User: How does a nanobody grip a surface where exposed phenylalanines lie among charged side chains, next to a proline-rich tail whose polar groups are mostly backbone? The target is the molybdopterin synthase sulfur carrier subunit from an Acidobacteriota bacterium.

Target: MSIKVLFFASLADLTGMRETEVDSRAHTSVASIYTKFARDFPRLEEHRASLLYAVNSEFVQPDSPVHDGDEVAFFPPVSGG

Starting nanobody: QVQLQESGGGLVQPGGSLRLSCAASGFTGVVLAMYWVRQAPGEGREWVSVILGDGGATYYADSVKGRFTIARDNVKNTLYLLMDSLKSDDTAVYYCAAYLSDPETGPRSNHWGQGTQVTVSS

Predicted starting complex, target first:
């Protein structure tokens, strides 16, 4: 009963991990998973406004549901000028 | 209407190279990302590479890092995947995708091409 979680680029640097797992029973949305990690790594909140979320190799909205066995990925915001 | 059309797939020997193209038309609003996904026979879809926004940041799956290059030509509205050092494990149908934000048409949306077959066989 797990969801695979991937952090890309600066997000991997901030968390110290490229890949981890969370309990699928503890989360209803993609954004809920990001919030879980932001408790341990508060600097993740600096990226939240423009963050891109993916589930099972497809970009999704932050309120998109997650289910047991899903793969969730977080990409940092598009670089601004 | 957004349309994506992949081309450039084919049969190649291990160690060979291919360039996939994805001709895009009908984009409305803002392009948040364009990306490549592949699906091998009997497998689930696997993301391959992502390019964000207007081509600033790129990301690669670990399995292709150092061998594949994603690029976007904003003038031609074309996404590329340059594949070098191809292996049999790279055999798959490769799909181009675009993730757009258009306030007039609603929330963010994904658009997918039809796929192009890449076969790496000795």

Model: It has to cover greasy patches while satisfying nearby polar groups. All structures and binding outcomes here are computed predictions, not measurements.

At the start, the binder's A33, Y35, V50 and Y99 surround target F59, while its Y59 lies against target F8, A9, F75 and P76. Binder D62 forms a salt bridge with target R18. Numbering is sequential along each chain, not by an antibody scheme.

User: What does N to Y at position 110, in CDR3, do?

Model: Predicted affinity decreases sharply. N110 hydrogen-bonds to target E58 and the backbone of target F59, whereas the tyrosine design cannot be placed reliably. The ring probably cannot reproduce the small amide's bonds.

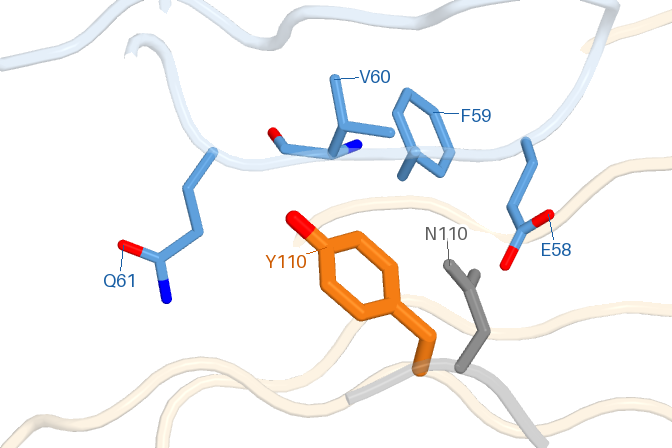
N to Y at position 110, with the old side chain gray, the new one orange, and target E58, F59, V60 and Q61 blue. Here and below, any dashes link polar atoms that lie close in one sampled model; the text goes by what most predictions agree on, which may be fewer bonds.

User: And G to A at position 53 with P to A at position 107?

Model: This scores about level with the start, which remains the working design. In CDR2, position 53 loses a faint contact with target V78. In CDR3, either residue at 107 only grazes target Q61.

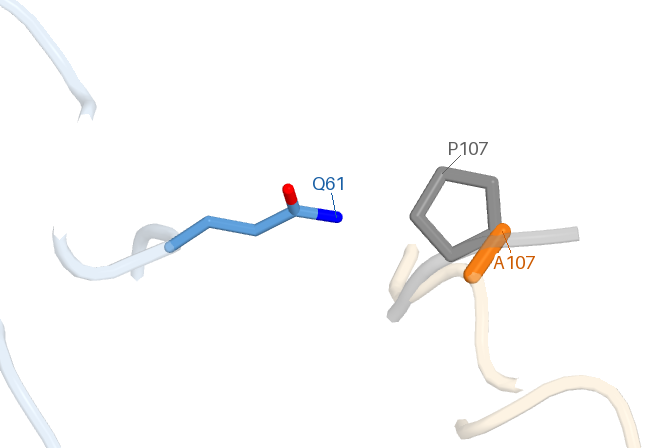
P to A at position 107, beside target Q61.

User: What about Y to F at position 99 with N to L at position 110?

Model: The calculation strongly disfavors the pair and finds no dependable binding arrangement. Both CDR3 swaps remove polar groups from residues that bond to the target backbone, at V60 and F59 respectively. Their effects cannot be separated.

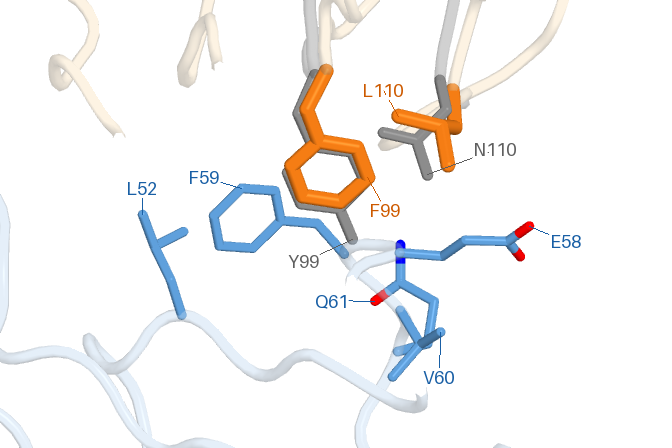
The swaps at positions 99 and 110, near target E58, F59 and V60.

User: How does G to F at position 53 fare?

Model: Predicted affinity is essentially unchanged, and glycine stays. Glycine brushes target V78, but the ring finds no lasting partner, suggesting that a side chain here misses the interface.

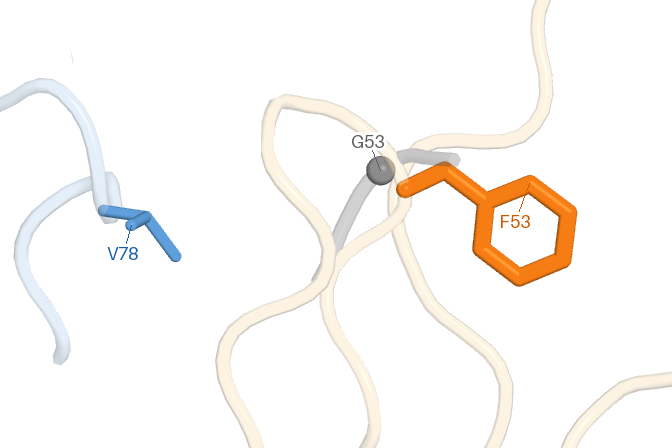
G to F at position 53, near target V78.

User: And L to G at position 52, in CDR2?

Model: This is more likely to bind, by the model, and becomes the working design. Leucine's packing against target V78 goes, along with some contacts elsewhere. However, binder A57 now meets that valine, binder D54 bonds to the backbone of target G80, and binder R45 replaces W47 in a backbone bond to target S57. Less bulk may let CDR2 settle against the target's tail.

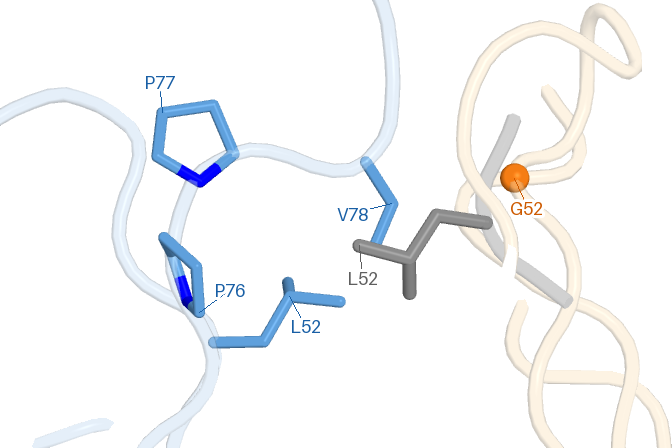
L to G at binder position 52, near target P76, P77 and V78.

User: What happens with A to Y at position 57?

Model: It scores below the working design. Both side chains rest on target V78, but with tyrosine the bond from binder D54 to target G80 disappears, as does binder R108's contact with target Q61. The ring may displace CDR2.

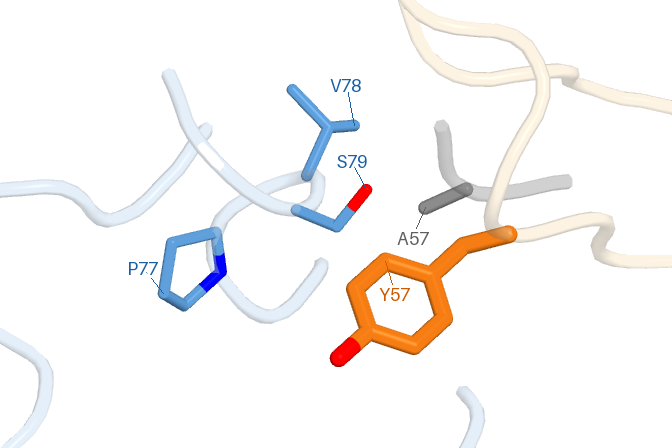
A to Y at position 57, beside target P77, V78 and S79.

User: And Y to E at position 35 with Y to I at position 59?

Model: Predicted affinity decreases. In CDR1, E35 still touches target F59 but loses the bond to its backbone and the packing on target E58. In CDR2, I59 contacts target F8 and F75 but cannot make tyrosine's bonds to the backbone of target P76 and P77. Either swap could be responsible.

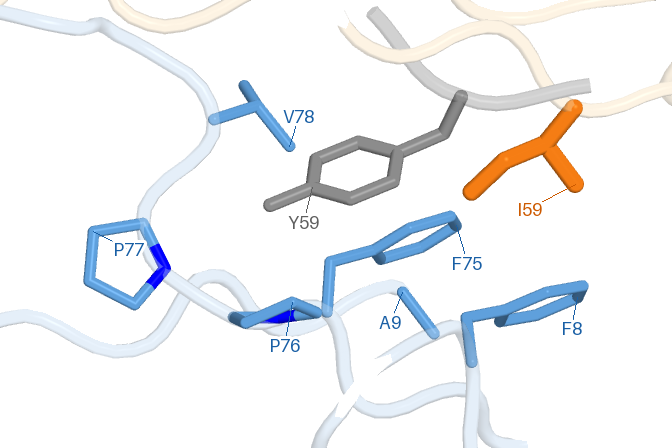
Y to I at position 59, near target F8, F75, P76 and P77.

User: How about P to R at position 107?

Model: The calculation favors it, so R107 joins the working design. Arginine, like proline, only skims target Q61, while framework W47 gains contact with target A73. These contacts do not clearly explain the gain.

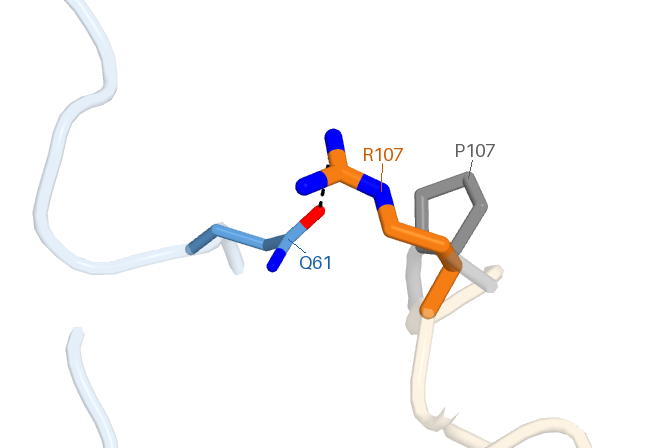
P to R at position 107, beside target Q61.

User: What does Y to R at position 59 do?

Model: The design is much less likely to bind, by the model. Tyrosine covers target A9, F75, P76 and V78. Arginine keeps a bond to the backbone of target P77 but packs only against A9, suggesting that a flexible, charged chain poorly suits this nonpolar patch.

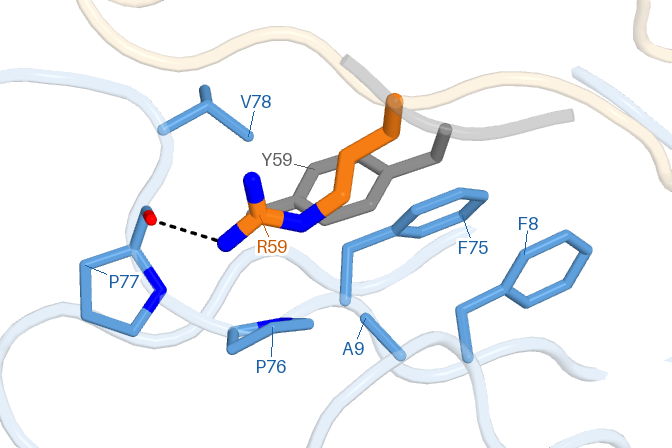
Y to R at position 59, near target A9, F75 and P77.

User: And L to M at position 32 with Y to F at position 35?

Model: Predicted affinity increases, and both CDR1 swaps are carried forward. M32 keeps a glancing contact with target V78 and adds one with target L52. F35 stays against target F59, giving up the bond to its backbone and the contact with target E58. Framework V37 now reaches target S57, while binder Y99 loses its bond to target V60. Those hydrogen bonds appear dispensable, though neither swap can take the credit alone.

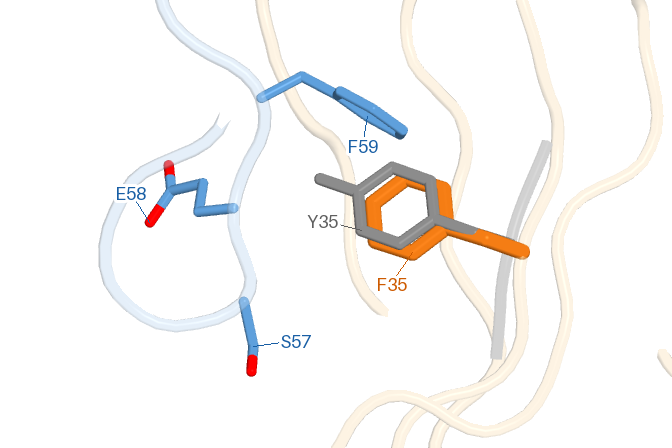
Y to F at position 35, beside target S57, E58 and F59.

User: What of G to M at position 52 with A to V at position 57?

Model: This scores far below the working design. Methionine reaches target L52 and V78, and valine keeps alanine's contact with V78, but binder D54 loses its bond to target G80. The combined bulk may hold CDR2 away from the end of the tail.

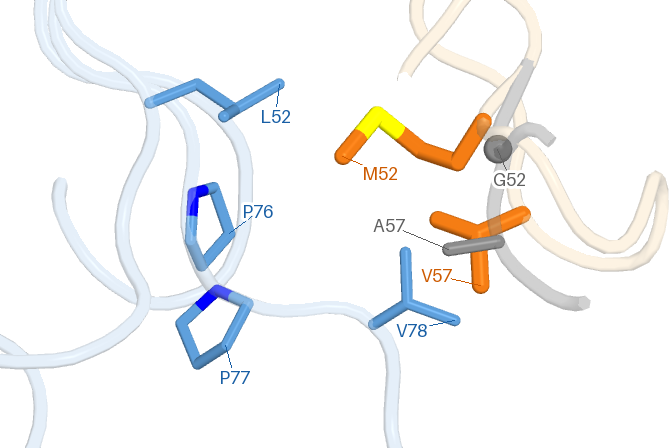
The swaps at binder positions 52 and 57, near target L52 and V78.

User: And Y to N at position 99?

Model: Predicted affinity drops steeply. Both residues touch target F59, so the contacts alone do not explain it. A small amide plausibly covers that ring less well than tyrosine does.

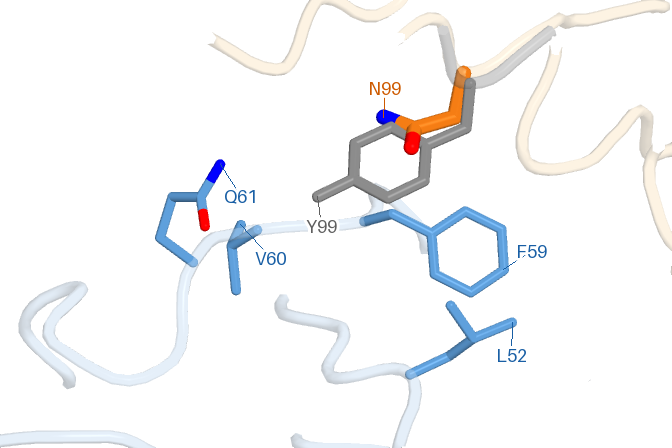
Y to N at position 99, near target F59, V60 and Q61.

User: How does Y to H at position 59 compare?

Model: It is disfavored by the calculation. Histidine retains target F75 and P76, loses A9 and V78, and bonds to the backbone of P76 instead of P77. The smaller ring seems to span too little of the patch.

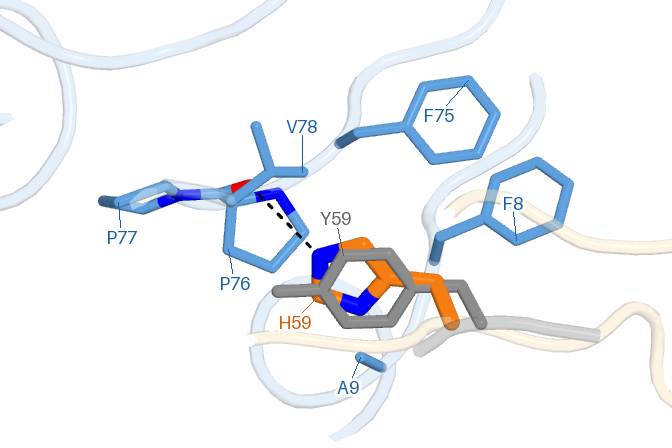
Y to H at position 59, beside target F75, P76 and P77.

User: What about G to L at position 52?

Model: Restoring leucine makes the design less likely to bind, by the model. It regains target V78, but binder A57 loses that contact and binder D54 loses its bond to target G80. This mirrors the earlier swap and supports the idea that CDR2 needs room here.

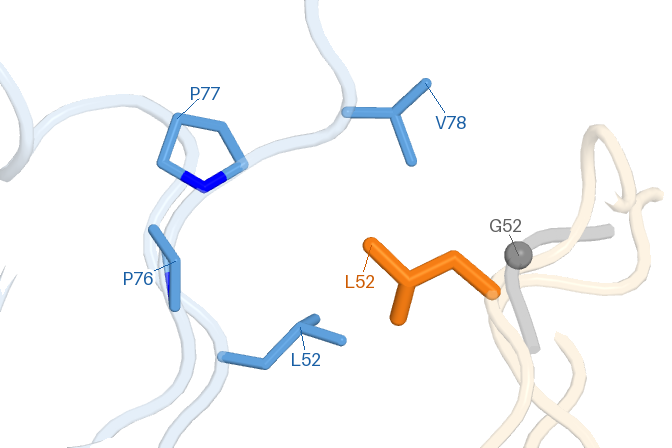
G to L at binder position 52, near target P77 and V78.

User: And F to I at position 35?

Model: There is a large decrease in predicted affinity. Isoleucine still meets target F59, but binder V37 parts from target S57. Being hydrophobic is apparently not enough, and a flat ring may fit better than a branched chain.

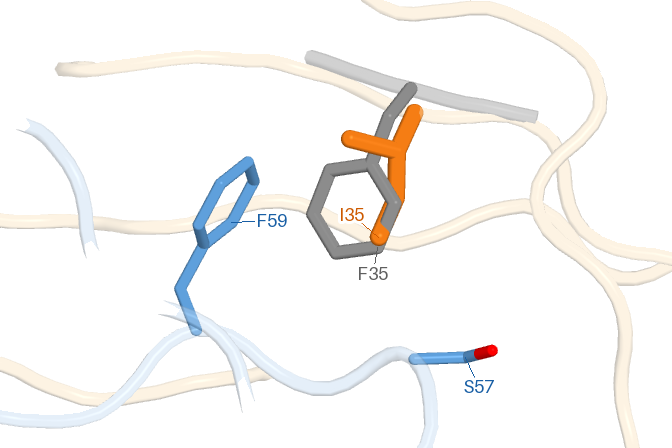
F to I at position 35, beside target S57 and F59.

User: What comes of F to W at position 35 with Y to E at position 59?

Model: The pair is heavily disfavored by the calculation. Tryptophan keeps target F59 and adds a bond to the backbone of target S57. Glutamate touches target F8 and A9 but abandons tyrosine's contacts from F75 through V78. A charge on that patch is probably costly, although tryptophan's bulk may also contribute.

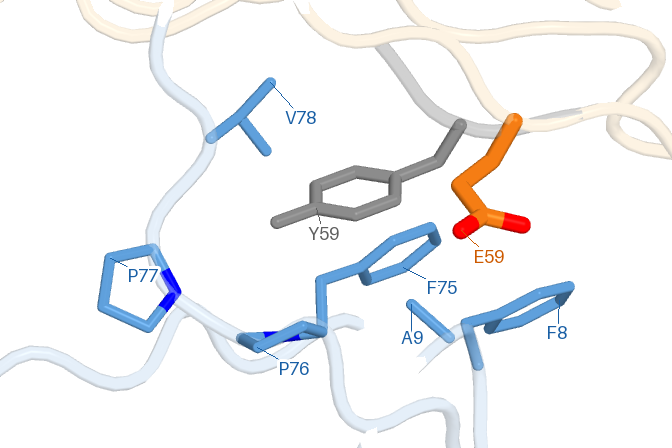
Y to E at position 59, near target F8, A9 and F75.

User: And Y to K at position 59?

Model: Binding becomes much less likely, by the model. Lysine lies along target A9, F75 and P76 but loses V78 and the bond to P77, and binder D54 releases target G80. Its chain seems to imitate only part of tyrosine's packing while bringing charge to a greasy surface.

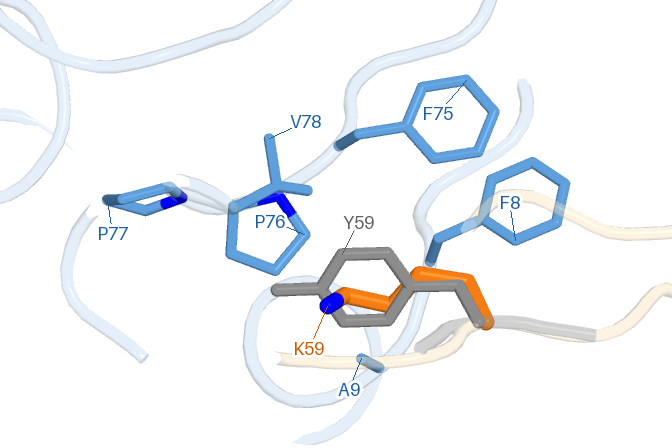
Y to K at position 59, beside target A9, F75 and P76.

User: How about V to L at position 50 with A to S at position 57?

Model: The design scores far below the working design. Leucine keeps valine's partners, target F59 and F75, and serine adds a bond to the backbone of target V78. Yet target S57 loses its packing with binder V37 and its bond to the backbone of binder R45. The framework may shift, but neither CDR2 swap is isolated.

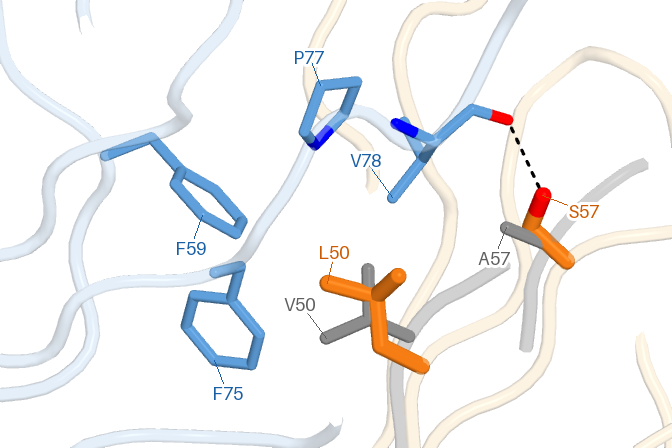
The swaps at positions 50 and 57, near target F59, F75 and V78.

User: Which design is best overall, and what does this target want?

Model: The best combines L to M at position 32, Y to F at position 35, L to G at position 52 and P to R at position 107. It scores far above the start, with a confidently predicted interface.

Final nanobody: QVQLQESGGGLVQPGGSLRLSCAASGFTGVVMAMFWVRQAPGEGREWVSVIGGDGGATYYADSVKGRFTIARDNVKNTLYLLMDSLKSDDTAVYYCAAYLSDPETGRRSNHWGQGTQVTVSS

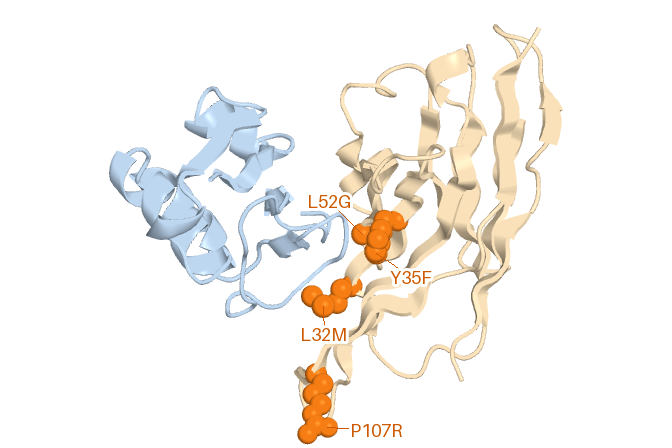
The final complex, with the target pale blue, the binder pale orange and side chains that differ from the start as orange spheres.

The predictions favor an aromatic, largely nonpolar core. Binder F35, V50 and Y99 enclose target F59, and framework W47 spans target F8, F59 and F75. At binder position 59, tyrosine suits the target's tail, offering both a broad ring and a hydrogen bond to the backbone. Small residues, G52 and A57, are favored in CDR2, apparently letting binder D54 reach target G80.

Around this core, the favored design keeps polar partners: binder N110 for the backbone of target F59, the backbone of binder R45 for target S57, and binder D62 for target R18. Arginine is preferred at 107 without a clear contact to explain it.

The predictions argue against charge or a smaller ring at binder position 59, bulk at 52 or 57, isoleucine at 35, asparagine at 99 and tyrosine at 110. Across these designs, preserving the fit appears to matter more than adding a hydrogen bond.